Designing a nanobody against a Sphingomonadales aspartate–tRNA ligase

The starting design was a 126-residue nanobody, and its target was aspartate–tRNA ligase from Sphingomonadales, possibly just one domain of it. All structures and outcomes here came from computation, and none was confirmed by experiment. Residues are numbered sequentially along each chain, not by an antibody scheme.

Target: MGCVLSILPASVTAQGKPVPYWASIRTEKAFMRVGPGPDFPIEWVYKRENLPITVVRRHEGFRLVRDPDGAQGWISASLLSETRTAIVIGDGVAEMREKPSADAKLLWRVEPGRTGRLGACKAGWCRFNTEGHQGWIPDKKIYGDGEPAK

Starting design: QVQLVESGGGPVEAGGSLRLSCAASGRTYSNVILAWFRQAPGKEREFLSVLLIGNGETSIADSVKGRFTMSRDPAKITVYLQMNGLKPEDTAVYYCAADRKNTDGRVDALSGYDDWGQGTQVTVSS

A model of the two together, with the target as the first chain:
Amino acid sequence: MGCVLSILPASVTAQGKPVPYWASIRTEKAFMRVGPGPDFPIEWVYKRENLPITVVRRHEGFRLVRDPDGAQGWISASLLSETRTAIVIGDGVAEMREKPSADAKLLWRVEPGRTGRLGACKAGWCRFNTEGHQGWIPDKKIYGDGEPAK
Amino acid sequence: QVQLVESGGGPVEAGGSLRLSCAASGRTYSNVILAWFRQAPGKEREFLSVLLIGNGETSIADSVKGRFTMSRDPAKITVYLQMNGLKPEDTAVYYCAADRKNTDGRVDALSGYDDWGQGTQVTVSS
């Protein structure tokens, strides 16, 4: 393998997204294992659909994930989606508004721990949809926007 | 609340096999976590296996790995414990359990079971 420009290694075309990347738990419940395979013991069960998580490593049908608290473990890829989601964080409710502005009409108050689909972000606000309630939420009140931590 | 009924227990000779069944009813079955436990006389209840209904994933305790497998009938609200190579120390009451309905977040995989069947006796003779 020379040092030439013509390098399109098959591994680049076969690998998918570079890690880390955003994903979410697509089911209401997901097993988190101590290792990357069905023979590894389950340590935790996640009971939070649409939880945003970071995929930090792949191994066959399993993904090493990092959750919002920084906990890591292996989850079957079949229980994950690349759909962007977010979770409301911090103390007190998050206020969702009609427009991405603090002066806009208040539509919904959302308690911490609620998850939802994440849309476009601009000017410190993100489009958010939780249980069919849509609006703009302050990005400082959610986890799951922007780029995943390395 | 989930109602759980175990069946398929009984006497069996050492080296034999049994298949236990657990029929679940009383609510929508789509997202229940079902587990098998056993309790021998004078001993604490022992975790054996768990099944995640959403994708059919299972986990089996090391003490019975290679001999016991857990499965589901995708057409029914029923899960099974296939027990092979039975030994006298497998003698116990076997329980089916369903996870706690209103837990949320990251939960210990071996706890949090609220709904339990009445159990089915397995007796392994030498």
């Amino acid at each position: 393998m020379g040092c030439v420009l013509s390098i399109l290694p098959a591994s680049v075309t076969a690998q998918g997204k570079p890690v880390p990347y955003w994903a979410s738990i697509r089911t209401e419940k997901a097993f988190m294992r101590v290792g990357p395979g069905p023979d590894f013991p389950i340590e935790w069960v996640y009971k939070r659909e649409n939880l945003p998580i970071t995929v930090v490593r792949r191994h066959e049908g399993f993904r090493l994930v990092r959750d919002p608290d920084g906990a890591q473990g292996w989850i079957s890829a079949s229980l994950l989606s690349e759909t962007r989601t977010a979770i409301v964080i911090g103390d007190g409710v998050a206020e969702m508004r009609e427009k991405p502005s603090a002066d806009a009409k208040l539509l919904w108050r959302v308690e911490p721990g609620r998850t939802g689909r994440l849309g476009a972000c601009k000017a410190g606000w993100c489009r958010f949809n939780t249980e069919g309630h849509q609006g703009w939420i302050p990005d400082k009140k959610i986890y799951g926007d922007g780029e995943p931590a390395k | 609340q989930v109602q759980l009924v175990e069946s398929g227990g009984g006497p069996v000779e050492a080296g034999g096999s049994l298949r236990l069944s657990c029929a679940a009813s009383g609510r929508t079955y789509s997202n229940v976590i079902l587990a098998w436990f056993r309790q021998a006389p004078g001993k604490e209840r022992e975790f054996l296996s768990v099944l995640l209904i959403g994708n059919g994933e299972t986990s089996i305790a090391d003490s019975v790995k290679g001999r016991f497998t857990m499965s589901r009938d995708p057409a029914k609200i029923t899960v099974y414990l296939q027990m092979n190579g039975l030994k006298p120390e497998d003698t116990a009451v076997y329980y089916c359990a369903a996870d706690r309905k209103n837990t949320d977040g990251r939960v210990d995989a071996l706890s949090g079971y609220d709904d339990w069947g009445q159990g089915t006796q397995v007796t392994v003779s030498s």

The binder's CDR3 lay along the target strand E43 to Y46 and the loop after it. Binder G105, V107 and A109 made backbone-to-backbone hydrogen bonds with target K47, V45 and E43, respectively. Salt bridges flanked this pairing: binder D99 with target K29 and K47, binder D104 with target R48, and binder R106 with target D67 and D69.

From CDR1 and CDR2, binder I33, V50 and L52 covered a patch formed by target K29, F31 and V45. Binder N31 hydrogen-bonded to target E28, and binder E57 and T58 engaged target R33. Each design below was made from, and compared with, the best one so far, called the parent. All mutations were in the binder.

1. The first design changed N to M at position 31 and R to Q at position 106. For this variant, we would expect much weaker binding than the parent's. No reliable pose emerged, so only the old contacts offered clues. Methionine lacked the amide of N31, which had hydrogen-bonded to target E28. Glutamine lacked the charge of R106, which had paired with target D67 and D69 while lying against W44, Y46 and A71. Either loss could have mattered.

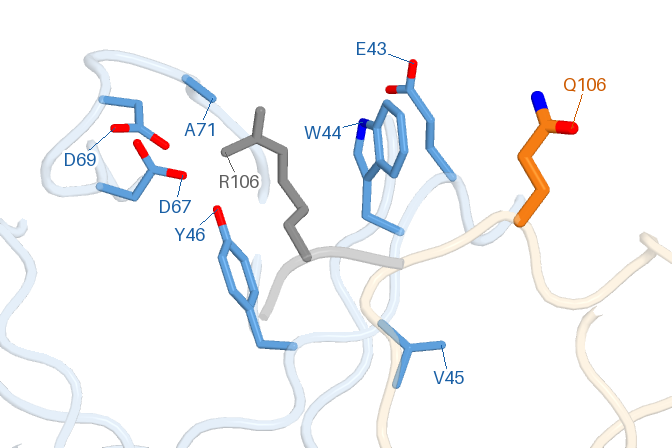
R to Q at position 106, overlaid on the parent's pose near target W44, Y46, D67 and D69, with the old side chain gray, the new one orange and target residues blue. Dashes in these pictures mark polar contacts in a single prediction; the description keeps to bonds found in a majority of the models.

2. According to the prediction, N to P at position 102 made the binder worse at holding the target. Neither residue touched the target consistently, but nearby contacts disappeared: binder T103 with target K47, the salt bridge from binder D104 to target R48, and binder A109 against target E43. Proline restricts the backbone and may have bent CDR3 away from its partners.

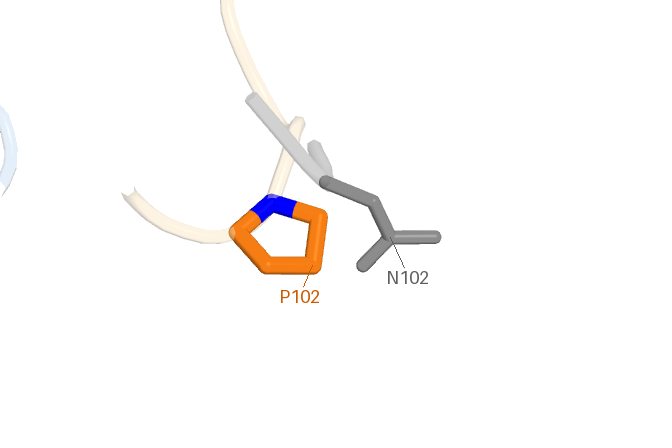
N to P at position 102, with no target residue near enough to draw.

3. The pair L to K at position 52 and R to N at position 106 was likely very detrimental to binding. The complex could not be placed with confidence. Binder L52 had rested on target K29 and F31, so lysine would have brought a positive charge beside another lysine. Asparagine was short and neutral, poorly suited to reaching target D67 and D69. The two effects could not be separated.

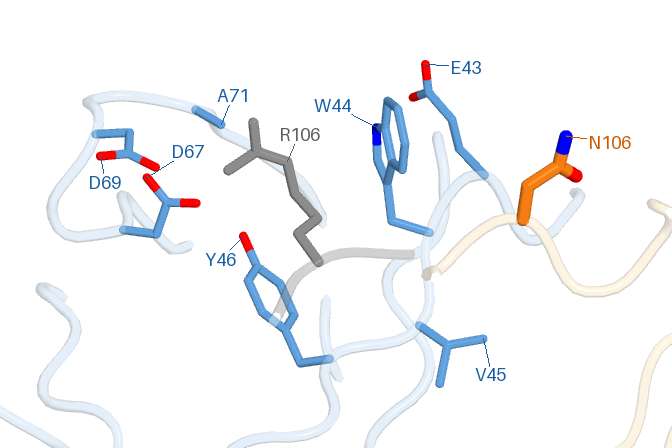
R to N at position 106, overlaid on the parent's pose near target W44, Y46, D67 and D69.

4. With G to L at position 105, predicted binding came out far weaker than the parent's. Leucine kept the backbone hydrogen bond to target K47 and added packing against target R48 and L51. However, binder D104 lost its hold on target R48, and binder T103 lost its bond to target K47. The new side chain probably displaced its neighbors, costing more than it added.

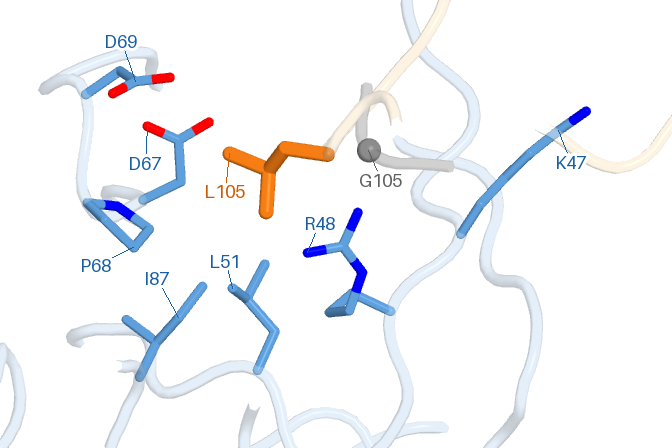
G to L at position 105, near target K47, R48 and L51.

5. Our calculations indicated that N to F at position 55, with R to G at position 106, strongly disfavored complex formation. They gave no dependable pose. Binder N55 had only grazed target L79, whereas glycine removed the whole side chain that had linked position 106 to target W44, Y46, D67 and D69. That made glycine the likelier cause, though it was not tested alone.

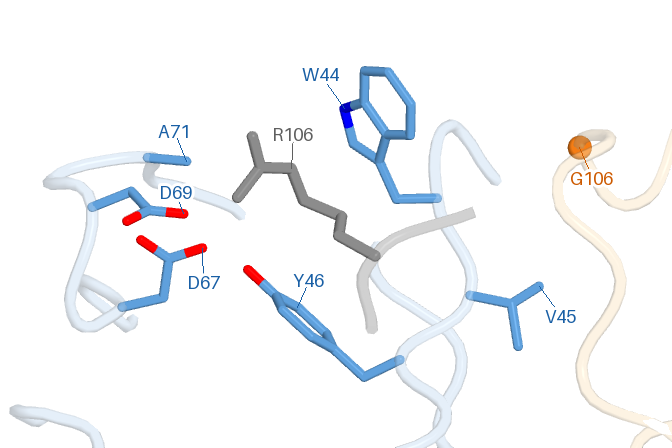
R to G at position 106, overlaid on the parent's pose near target W44, Y46, D67 and D69.

6. We evaluated N to Y at position 55 with E to D at position 57, and the predicted effect was inconsequential. Tyrosine packed against target T27 and L79, where asparagine had hardly reached. Aspartate, like glutamate, lay on target F31 and formed a salt bridge with target R33. The extra packing brought no evident net gain, and the parent was retained.

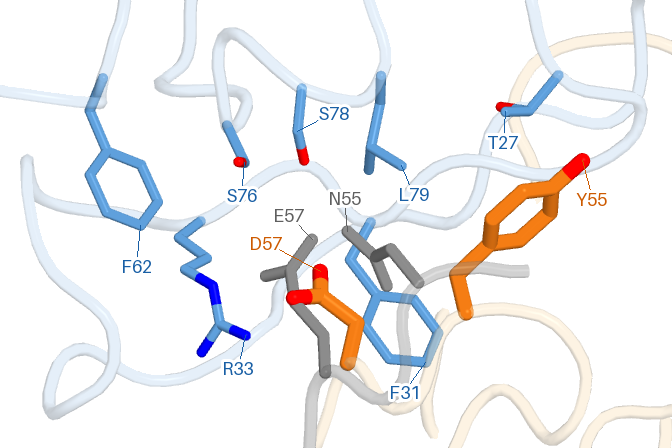
E to D at position 57 and N to Y at position 55, near target T27, F31, R33 and L79.

7. For D to Y at position 108, we would expect binding far weaker than this parent's. Aspartate had packed against target W44, while tyrosine only brushed target E43. Binder T103 also lost its hydrogen bond to target K47, and binder A109 its packing on target E43. In this setting, the ring apparently unsettled CDR3 without finding a useful surface.

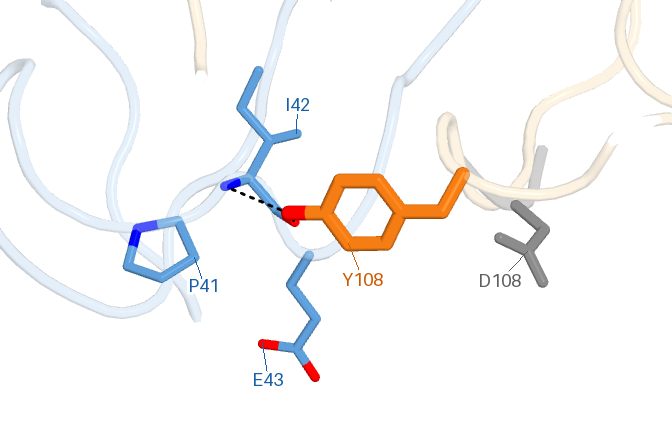
D to Y at position 108, with the parent overlaid on the new pose, near target P41, I42 and E43.

8. According to the prediction, D to T at position 99 plus R to Q at position 106 left the binder much worse at holding the target. No trustworthy pose was found. Binder D99 had paired with target K29 and K47, and binder R106 with target D67 and D69. Both replacements were neutral, so lost charge complementarity was a plausible explanation, with neither mutation singled out.

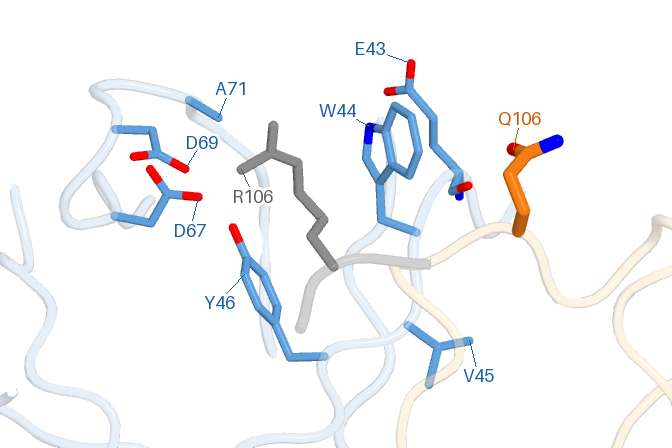
R to Q at position 106, overlaid on the parent's pose near target E43 to Y46, D67 and D69.

9. Combining I to T at position 33 with S to E at position 59 was likely to be highly detrimental to binding. The binder's placement became uncertain. Binder I33 had packed on target K29 and V45, and binder S59 on target I42. Threonine offered less hydrophobic surface, and glutamate brought a larger, charged group toward an isoleucine. Either might have spoiled the fit.

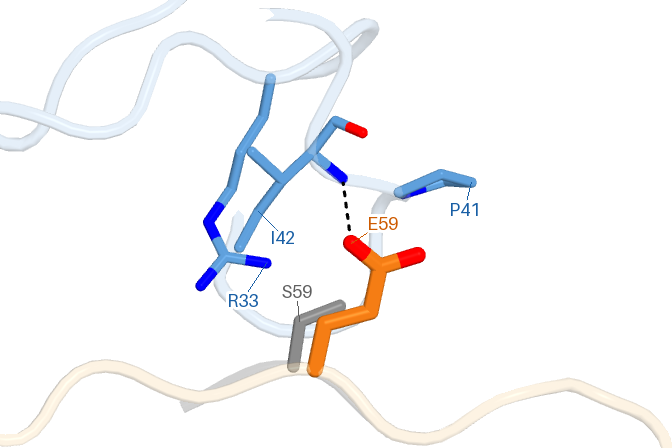
S to E at position 59, near target R33, P41 and I42.

10. With N to Y at position 31 alone, computed binding came out much weaker than the parent's. Again there was no reliable pose. Asparagine had hydrogen-bonded to target E28 and made a backbone hydrogen bond with target K29. This site seemed to suit a compact polar residue, a reading also consistent with the methionine in design 1.

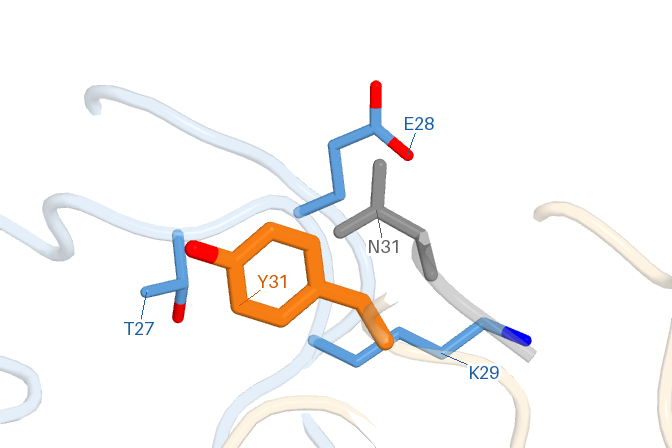
N to Y at position 31, near target T27, E28 and K29.

11. Our calculations indicated that N to Y at position 31, together with V to W at position 107, greatly disfavored the complex. No convincing arrangement resulted. Binder V107 had paired with the backbone of target V45 and packed on target K47, where tryptophan might have been too bulky. Since the tyrosine was already damaging by itself, this design said little about tryptophan.

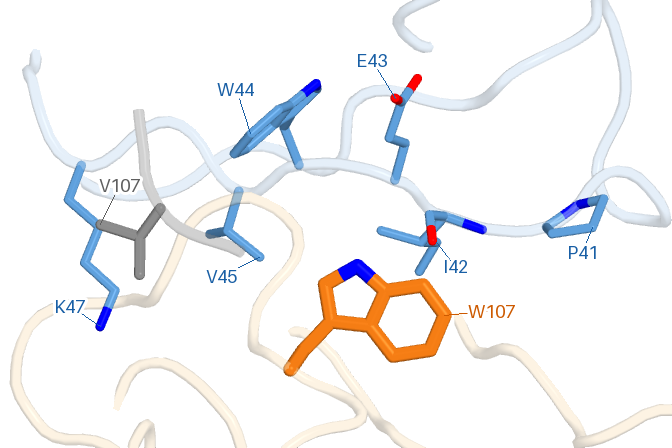
V to W at position 107, overlaid on the parent's pose near target P41 to V45 and K47.

12. Next came D to S at position 108, and the computed verdict was detrimental. Serine made only glancing contact with target E43 and W44. Binder A109 stopped packing on both, and binder T103 lost its bond to target K47. As in design 7, replacing this parent's aspartate seemed to loosen the surrounding loop, though the predicted cost was smaller.

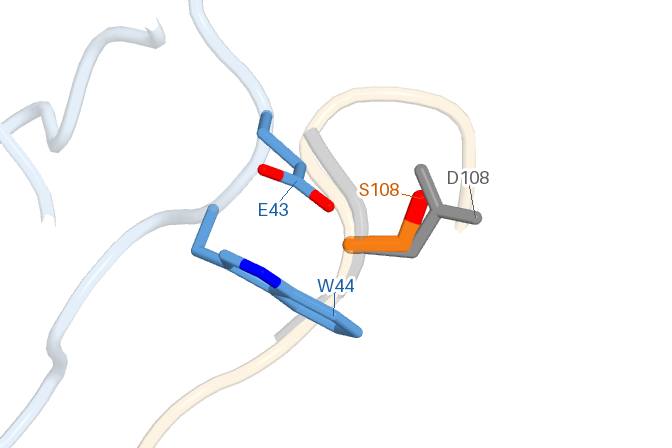
D to S at position 108, near target E43 and W44.

13. For R to F at position 106 with V to D at position 107, we would expect far weaker binding. The pose was unresolved. Phenylalanine could not replace arginine's salt bridges to target D67 and D69, and aspartate put a charge where valine had packed along the target strand. Every design that replaced binder R106 fared badly, but each also carried another mutation.

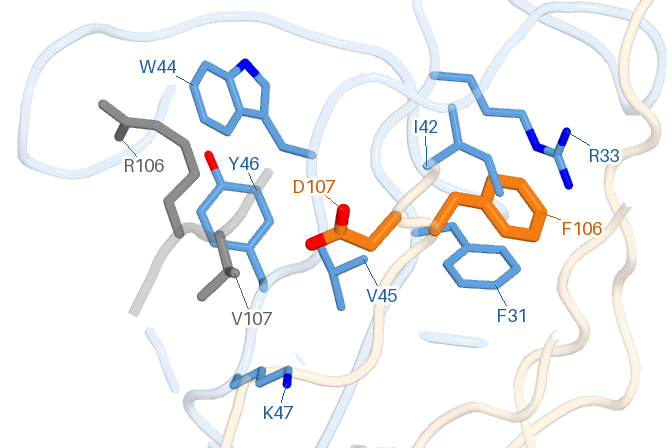
R to F at position 106 and V to D at position 107, overlaid on the parent's pose near target F31, I42 and W44 to K47.

14. According to the prediction, E to D at position 57 with T to S at position 58 made the binder better at holding the target. Aspartate kept the contacts with target F31 and R33, and serine kept the backbone hydrogen bond to R33. Farther away, binder R100 gained a backbone hydrogen bond to target K47. The smaller side chains may have let the binder settle differently, but the local contacts did not explain the gain. This design became the parent.

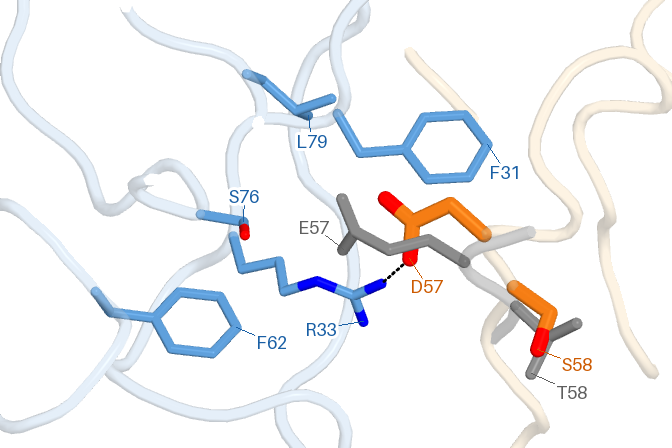
E to D at position 57 and T to S at position 58, near target F31 and R33.

15. On the new parent, D to Y at position 108 was likely beneficial for binding. Tyrosine packed on target E43 in place of aspartate's contact with target W44. Binder V50 gained packing on target I42, while binder S59 packed on target P41 and hydrogen-bonded to the backbone of I42. The binder gave up the salt bridge from D57 to target R33 and the bonds from T103 and G105 to target K47.

The mutation that had hurt in design 7 thus helped here, perhaps because the altered CDR2 allowed a different seating. It was carried forward.

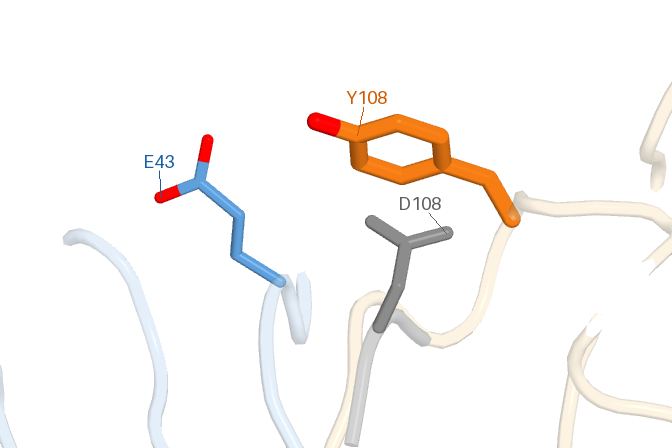
D to Y at position 108, with the parent overlaid on the new pose, near target E43.

16. With G to S at position 54 and D to E at position 104, predicted binding came out stronger than the parent's. Position 54 had no consistent target contact before or after. Binder D104 had by now been packing on target W44, Y46 and R48, with a hydrogen bond to the K47 backbone and a salt bridge to R48. Glutamate kept these, adding packing on target K47 and a hydrogen bond to the backbone of target R48, although binder Y108 left target E43. The longer reach plausibly helped, but serine's share was unknown. Both mutations were kept.

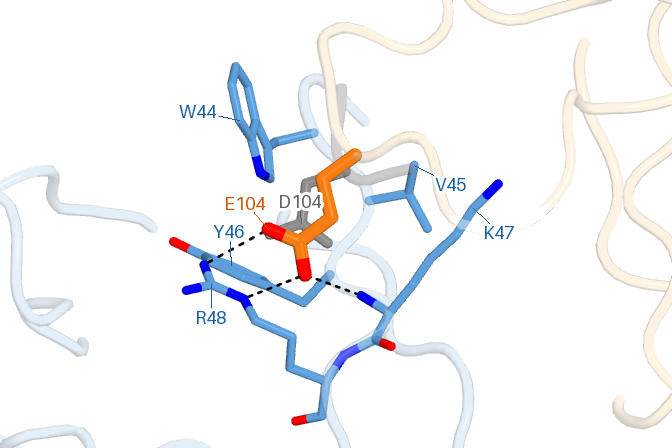
D to E at position 104, near target W44 to R48.

Design 16 was the best overall, with a confidently modelled interface and far stronger predicted binding than the start. It carried S54, D57, S58, E104 and Y108.

Final design: QVQLVESGGGPVEAGGSLRLSCAASGRTYSNVILAWFRQAPGKEREFLSVLLISNGDSSIADSVKGRFTMSRDPAKITVYLQMNGLKPEDTAVYYCAADRKNTEGRVYALSGYDDWGQGTQVTVSS

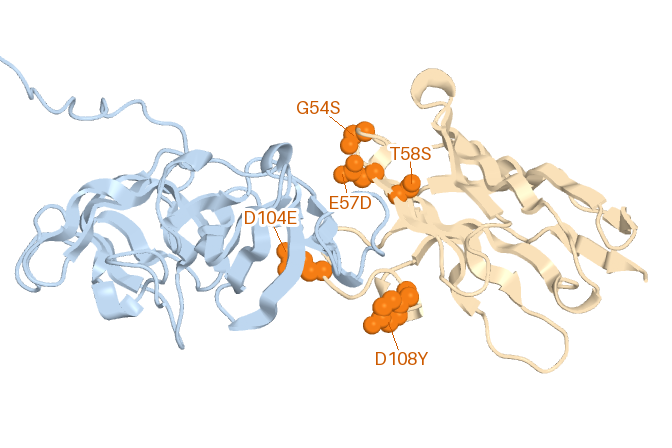
The whole final complex, with the target pale blue, the binder pale orange and side chains that differ from the start as orange spheres.

The predictions favored a binder whose CDR3 paired with the target's E43 to Y46 strand, though the register could shift. In the final model, binder G105 bonded to target V45, binder V107 to target E43, and binder R106 formed its salt bridge with E43 while still packing on target W44. The preferred side chains were glycine at 105, arginine at 106 and a compact hydrophobic one at 107, the last two supported only by paired mutations. Acidic residues at binder 99 and 104 suited target K29, K47 and R48.

Outside CDR3, the predictions favored asparagine at binder 31 for target E28, and retained hydrophobic residues at 33, 50 and 52 over target K29, F31, I42 and V45. Small residues at binder 57 to 59 suited target F31, R33, P41 and I42. The models argued against tyrosine at 31, proline at 102, bulk at 105 and combinations that removed CDR3's charges. Tyrosine at 108 was favored only once D57 and S58 were in place.